# Designing a minibinder against a Fic family protein

The target is a Fic family protein from Xanthomonadaceae.

Target sequence: MEASAEQAQRSIVAIAALIAADRKRVLSTGSSTLQALRLFELLPTMPKLTVDRAQQALEVSYPTARAAVTTLQDIGVLVETTGRARGQSFSYQAYVNVLRA

Starting binder sequence: SSEEWKQAVINYVYNRAALREAVRNGESKEKIEEKIKTISDIVAFILEEVKDEEENFKEALETHASWRKRAKKLLA

Modelled complex:
Amino acid sequence: MEASAEQAQRSIVAIAALIAADRKRVLSTGSSTLQALRLFELLPTMPKLTVDRAQQALEVSYPTARAAVTTLQDIGVLVETTGRARGQSFSYQAYVNVLRA
Amino acid sequence: SSEEWKQAVINYVYNRAALREAVRNGESKEKIEEKIKTISDIVAFILEEVKDEEENFKEALETHASWRKRAKKLLA
Repeated sequence: MEASAEQAQRSIVAIAALIAADRKRVLSTGSSTLQALRLFELLPTMPKLTVDRAQQALEVSYPTARAAVTTLQDIGVLVETTGRARGQSFSYQAYVNVLRA
Repeated sequence: SSEEWKQAVINYVYNRAALREAVRNGESKEKIEEKIKTISDIVAFILEEVKDEEENFKEALETHASWRKRAKKLLA
């Protein structure tokens, strides 16, 4: 119980460091756009999403939301989890992994 | 500053333990995702509350959890 609680407390510190490091990567990547950054800032409360969900949250066109998702995927922040060509789902997997560890 | 984020850290600890138990027990994907969403909302609240006071957040965690050395390694 105490060791598990200590691990949980360490994980919130690790999450803060993870998000800060990833924000710097998004900001420093030459292909990053305003919409990619806006999408990144939503991920702590929406760590799993589809392009349609990103479109709704960003309030932009589908191609614009797709480009934002692709940028975060290329950086390595989002990982596609289904392996399908259609019905793709994306995850901020490093963040989810810390929550589950 | 506010005591609210300290309570939120306690809530995070409790809910994370519940998530680990749910995963070990093989609970459904939907229930696991619901618990992840709950935890992610708590984390987002904590991070928003401390975004301009990172040193206060680190100090409070060391006081609460007696994890000074380990926390320093993670944040260094």

All structures and outcomes here are computed rather than measured, with each design judged at its predicted interface.

## Around target Ala8, Pro47 and Arg100

Round 1. What do V13T in helix 1 and I36Q in helix 2 do to the starting binder?

Prediction: The pair is predicted to be deleterious. Binder Val13 rests against target Ala5 and Ala8, and binder Ile36 against target Arg100, but the variant cannot be placed reliably. More polar side chains may pack less well here, though neither substitution can be blamed alone. The start remains the incumbent, the best design so far.

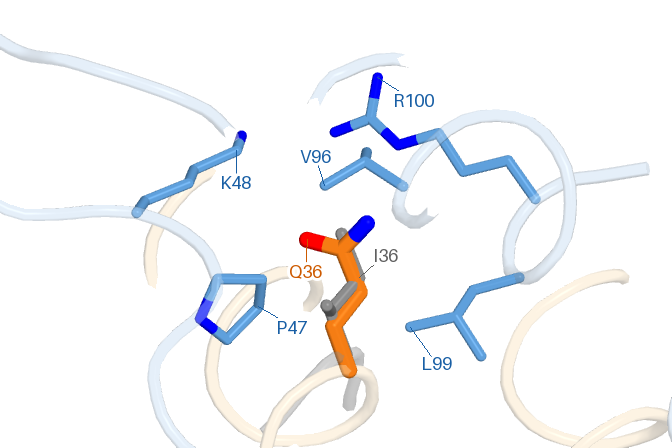
I36Q is shown with the old side chain gray, the new one orange, and target residues including Val96, Leu99 and Arg100 blue. These views use one predicted model apiece and draw its polar contacts as dashes; the text counts only contacts that most of the models share.

Round 2. How does A65L, in binder helix 3, fare?

Prediction: This is a poorer predicted binder, and it is dropped. Binder Ala65 has no steady contact with the target, and the variant's pose is uncertain, so contacts do not explain the result.

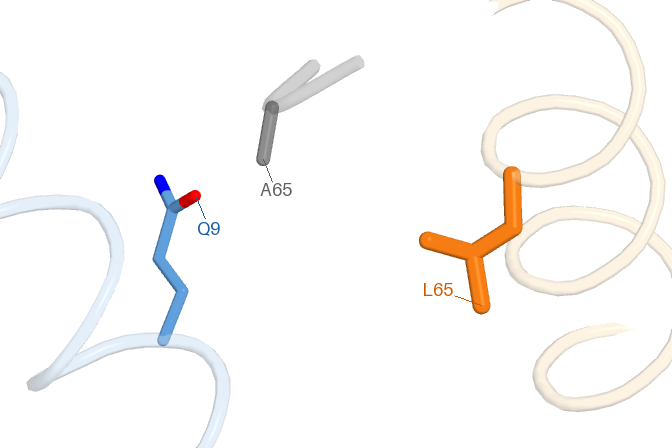
A65L is overlaid on the incumbent's pose near target Gln9.

Round 3. What follows from E33D and I36K in helix 2?

Prediction: Together they are predicted to be damaging, and neither is kept. In the incumbent, binder Glu33 forms a salt bridge with target Lys48, and binder Ile36 meets target Arg100. The variant has no dependable pose. Aspartate's shorter reach, or a positive charge near target Arg100, could be responsible.

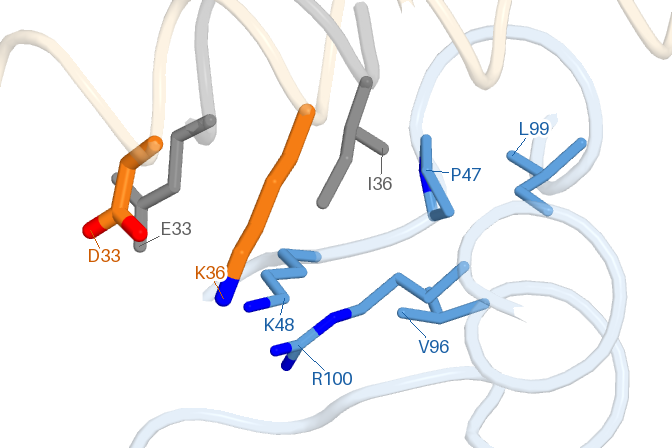
E33D and I36K are overlaid on the incumbent's pose near target Lys48 and Arg100.

Round 4. What is the effect of S40D, further along helix 2?

Prediction: It is predicted to be deleterious, so serine stays. Binder Ser40 lies against target Pro47 and Tyr95, whereas the aspartate variant is not docked with confidence. A larger, charged group probably sheds water at a cost that these uncharged neighbours cannot repay.

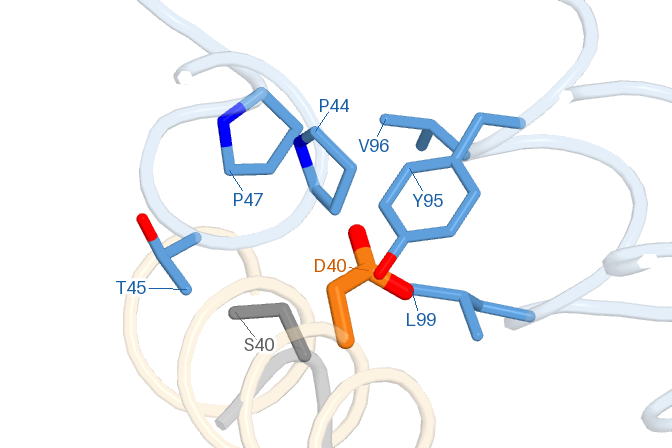
S40D is overlaid on the incumbent's pose near target Pro47 and Tyr95.

Round 5. How do Y12M in helix 1 and W67L in helix 3 compare with the incumbent?

Prediction: They are predicted to be neutral and are not adopted. Binder Met12 preserves the tyrosine's packing with target Ala8 and Ile12 but lacks its hydrogen bond to target Ser11. Binder Leu67 loses the tryptophan's faint contact with target Gln9. The pose shifts, and gains at target Lys48 and Leu99 may offset other helix 1 losses at target Gln7 and Ala8.

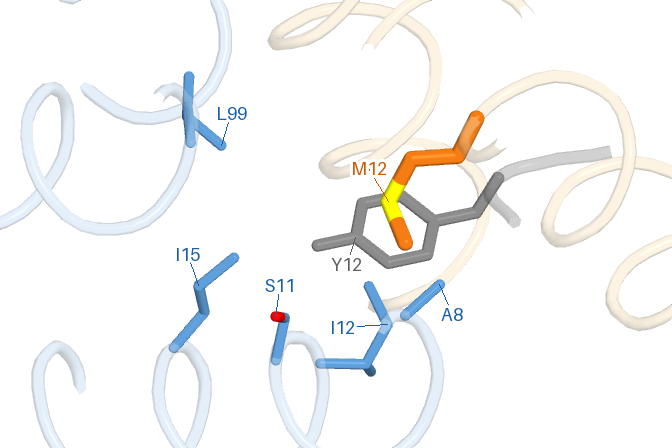
Y12M appears beside target Ala8, Ser11 and Ile12.

## The periphery and the patch around target Ile15

Round 6. What happens with A18N in helix 1 and L75S in helix 3?

Prediction: The pair is predicted to be beneficial, and both join the incumbent. Neither position steadily touches the target before or after, so contacts offer no explanation. Polar side chains may simply suit these sites outside the interface.

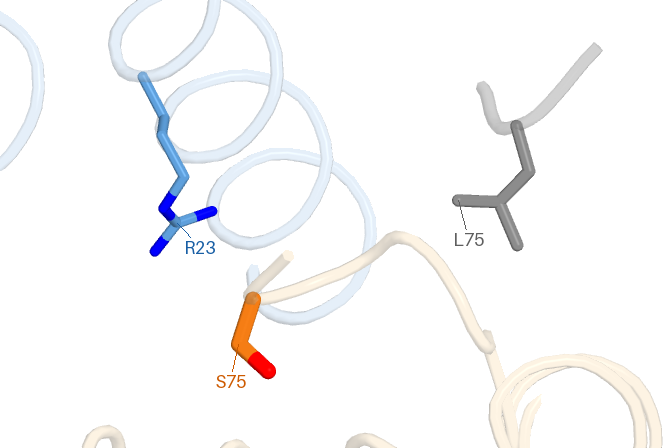
L75S appears near target Arg23, with the old binder overlaid on the new pose.

Round 7. Does it matter if L47I exchanges one isomer for another in helix 2?

Prediction: The substitution is predicted to be damaging, and leucine stays. Binder Leu47 touches target Ala16, while the variant's placement is unreliable. Both side chains are hydrophobic, so shape is a plausible cause: isoleucine branches closer to the backbone and is somewhat less suited to helices.

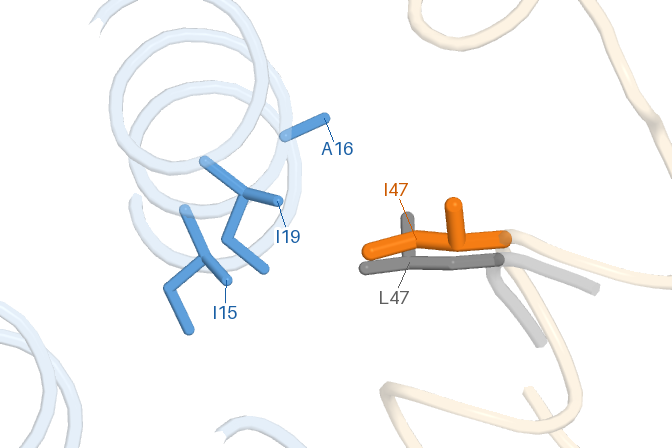
L47I appears beside target Ile15, Ala16 and Ile19.

Round 8. What do D41K and V43M, both in helix 2, produce?

Prediction: The result is a far better predicted binder, and both are carried forward. Binder Val43 contacts target Ile15 and Tyr95, and methionine extends that reach to target Ile12 and Leu99. Binder Asp41 grazes target Thr45, while lysine finds no steady partner. The long, flexible methionine plausibly fills the hydrophobic patch better, although its effect is not isolated.

The gain comes despite losing three interactions: binder Arg16's hydrogen bond to the target Ala101 backbone, binder Glu33's salt bridge with target Lys48, and binder Ile36's packing against target Arg100.

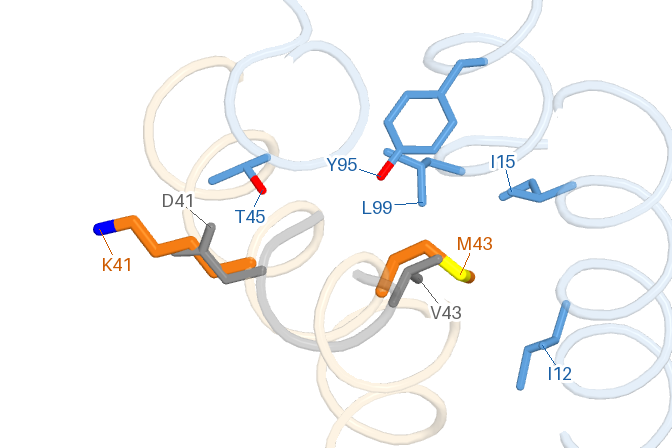
V43M and D41K appear with target Ile12, Ile15, Thr45, Tyr95 and Leu99.

Round 9. Where do R24K in helix 1 and H64Q in helix 3 leave the design?

Prediction: They are predicted to be tolerated without gain, so the incumbent stands. Neither side chain at binder position 24 engages the target. Binder His64 packs and hydrogen-bonds with target Gln9, whereas glutamine only brushes target Gln9 and Arg10. Binder Trp67 takes over from binder Leu61 against target Gln9, perhaps compensating in part, while binder Phe57 loses target Ile12.

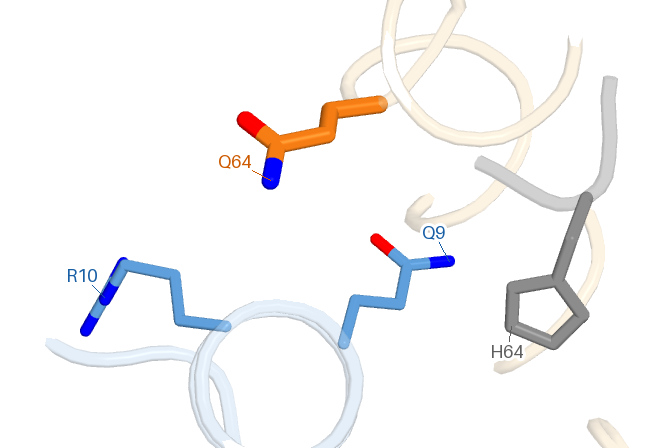
H64Q appears near target Gln9 and Arg10, with the old binder overlaid on the new pose.

## Facing target Ala16

Round 10. How does the binder respond to L47K?

Prediction: The substitution is predicted to be strongly deleterious and is discarded. Binder Leu47 now sits against target Ile15 and Ala16, and with lysine no trustworthy arrangement emerges. This nonpolar surface probably offers nothing to stabilize a charge.

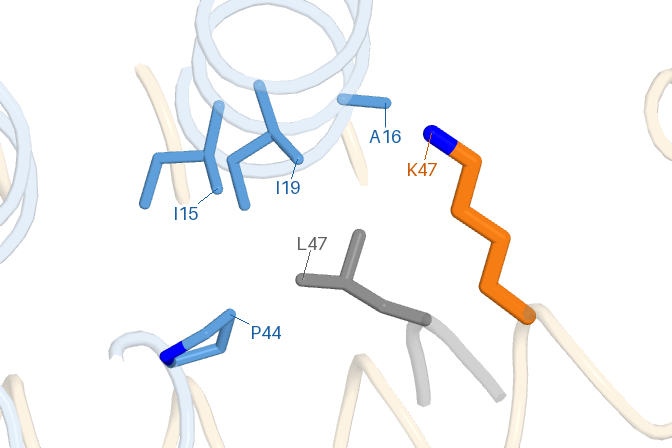
L47K is overlaid on the incumbent's pose near target Ile15, Ala16 and Ile19.

Round 11. What about L47H together with F57Y in helix 3?

Prediction: This is a far poorer predicted binder, and neither is retained. Binder Leu47 covers target Ile15 and Ala16, and binder Phe57 covers target Ile12 and Val13, but the variant's pose is unresolved. Both substitutions bring polar atoms to hydrophobic contacts, and this round alone cannot separate them.

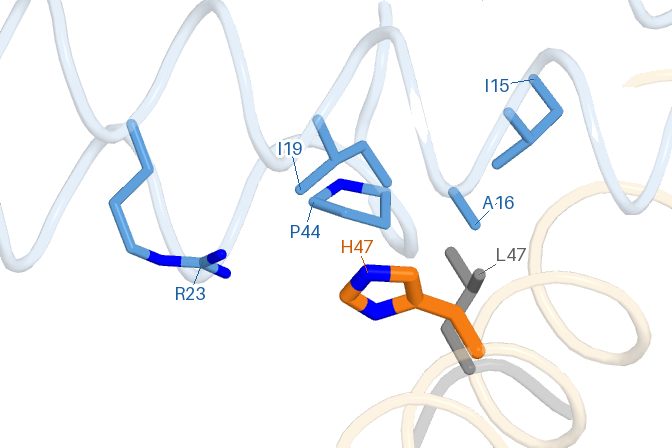
L47H appears beside target Ile15, Ala16 and Ile19.

Round 12. How does L47F fare when paired with R68M in helix 3?

Prediction: The pair is predicted to be severely damaging and is set aside. Binder Arg68 only skims target Ala5, and with no reliable model of the variant, the new contacts are unknown. A rigid ring may fit poorly where leucine meets target Ile15 and Ala16, though R68M could also contribute.

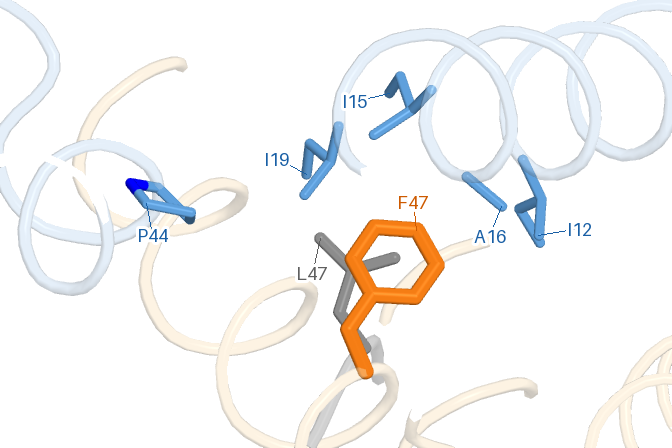
L47F appears among target Ile12, Ile15, Ala16 and Ile19.

Round 13. What does F57Y do by itself?

Prediction: It is predicted to be neutral, and phenylalanine stays. The binder's ring trades target Ile12 and Val13 for target Ala16, apparently an even exchange. This points to L47H as the likely main cause of the loss in round 11.

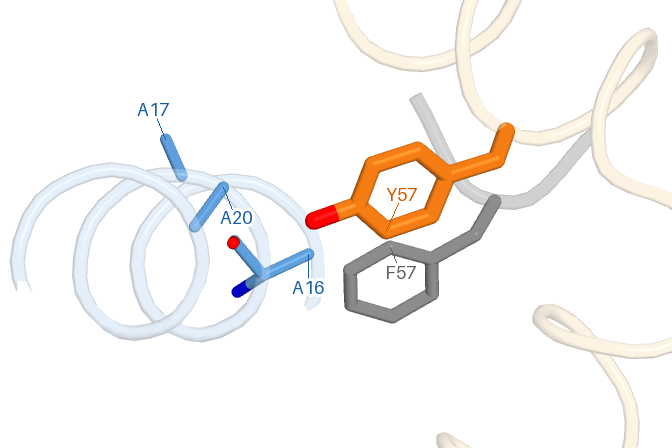
F57Y appears near target Ala16, Ala17 and Ala20, with the old binder overlaid on the new pose.

## The binder's ends and the surface around target Tyr95

Round 14. What comes of E4K, a charge reversal early in helix 1?

Prediction: It is predicted to be advantageous and enters the incumbent. Neither glutamate nor lysine makes a steady target contact, so contacts leave the gain unexplained. An electrostatic effect at a distance is one possibility.

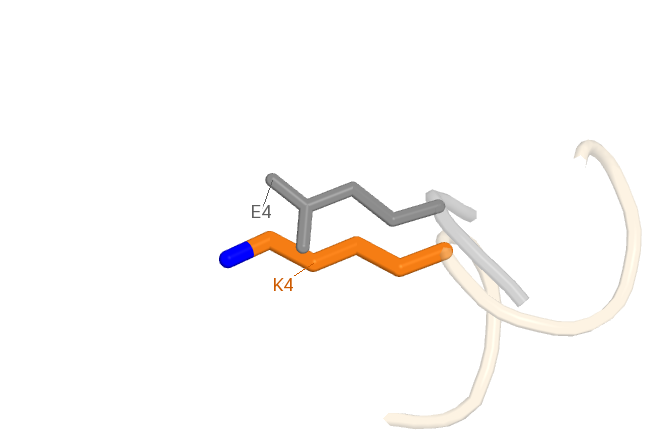
E4K is shown with no target residue close enough to draw.

Round 15. What happens when I36V and M43V place two valines in helix 2?

Prediction: The variant is a much poorer predicted binder and is rejected. Binder Val43 retains target Ile15 and Tyr95 but gives up target Ile12 and Leu99. Binder Ile36 packs against target Val96, whereas valine just grazes target Pro47 and Leu99. Binder Val9 also loses target Ile12, and binder Tyr12 loses target Leu99.

Reduced hydrophobic packing seems to outweigh two regained interactions, binder Glu33's salt bridge to target Lys48 and binder Ser40's contact with target Tyr95. This agrees with round 8, though position 43 again changes alongside another.

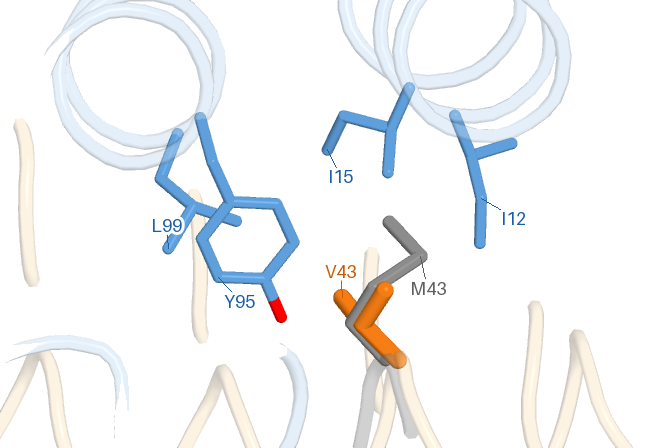
M43V appears among target Ile12, Ile15, Tyr95 and Leu99.

Round 16. How do Y12F and S40M act together?

Prediction: They are predicted to be highly deleterious, and the incumbent holds. Binder Tyr12 touches target Ala8, Ile12 and Leu99 and hydrogen-bonds to target Ser11, while binder Ser40 meets target Pro47. The variant cannot be positioned with confidence. Round 5 tolerates losing that hydrogen bond, so crowding by methionine is a reasonable but unproven suspect.

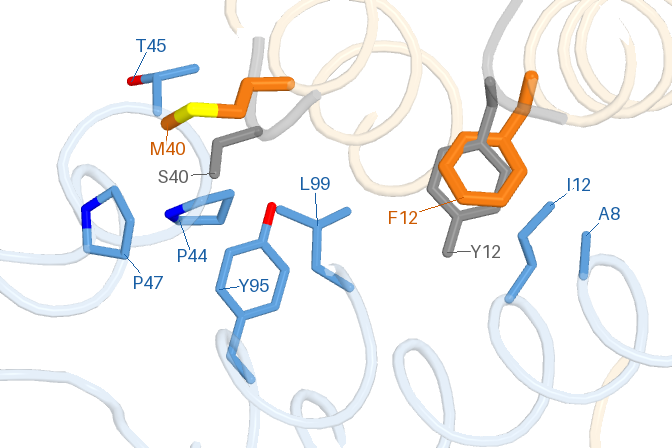
Y12F and S40M appear with target Ala8, Ile12, Pro47 and Tyr95.

Round 17. What results from combining S40D with M43V?

Prediction: The combination is predicted to be very damaging and is not kept. Binder Ser40 adjoins target Pro47, and binder Met43 spans target Ile12, Ile15, Tyr95 and Leu99, but the variant yields no convincing complex. Added charge and shortened reach may both count, consistent with rounds 4 and 15.

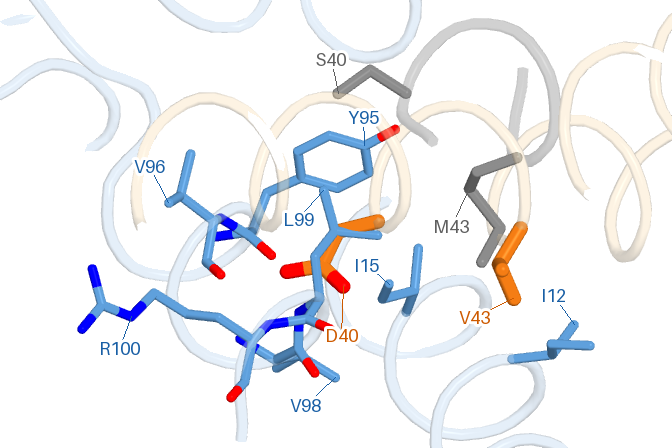
M43V and S40D are overlaid on the incumbent's pose near target Ile12, Ile15, Tyr95 and Leu99.

Round 18. What does K72V, late in helix 3, change?

Prediction: It is predicted to be neutral, so lysine stays. Binder Lys72 has no steady target partner, whereas valine touches target Met1, and binder Glu33 regains its salt bridge to target Lys48. These added contacts apparently contribute little overall.

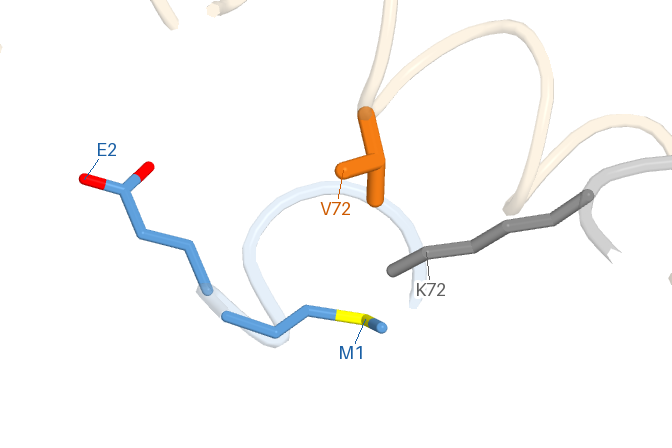
K72V appears near target Met1 and Glu2, with the old binder overlaid on the new pose.

## The whole interface

The best design carries E4K, A18N, D41K, V43M and L75S. It is a far better predicted binder than the start, with a confidently modelled interface.

Final binder sequence: SSEKWKQAVINYVYNRANLREAVRNGESKEKIEEKIKTISKIMAFILEEVKDEEENFKEALETHASWRKRAKKLSA

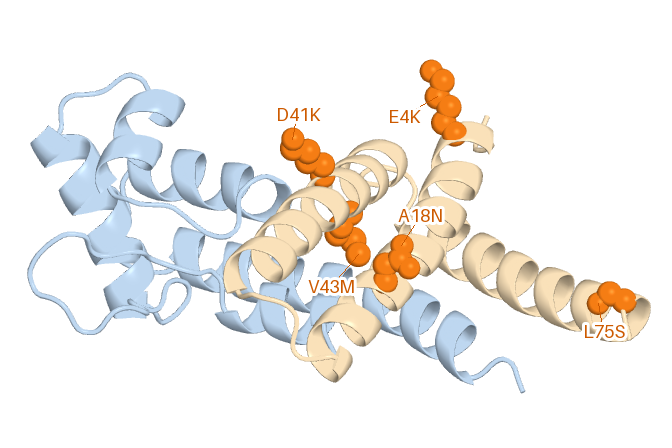
The final complex shows the target in pale blue and the binder in pale orange, with side chains that differ from the start as orange spheres.

The predictions favor hydrophobic coverage of target Ile12, Ile15, Ala16, Tyr95 and Leu99. On binder helix 2, that means a long, flexible methionine at 43, leucine at 47, a small uncharged serine at 40 and isoleucine at 36, although the evidence for 36 and 43 comes only from paired substitutions. Binder position 57 accepts phenylalanine or tyrosine. On helix 1, binder Tyr12 and Val13 add packing, while binder Arg16 and Arg20, neither of them varied, hydrogen-bond to target Ser11 and Gln7 respectively.

Away from the interface, the predictions favor binder Lys4 and the Asn18 and Ser75 pair. They disfavor charge or altered shape at binder position 47, aspartate and possibly bulk at 40, and probably shorter or polar replacements at 36 and a return to valine at 43. Preserving the hydrophobic fit appears to matter more than keeping the salt bridge to target Lys48.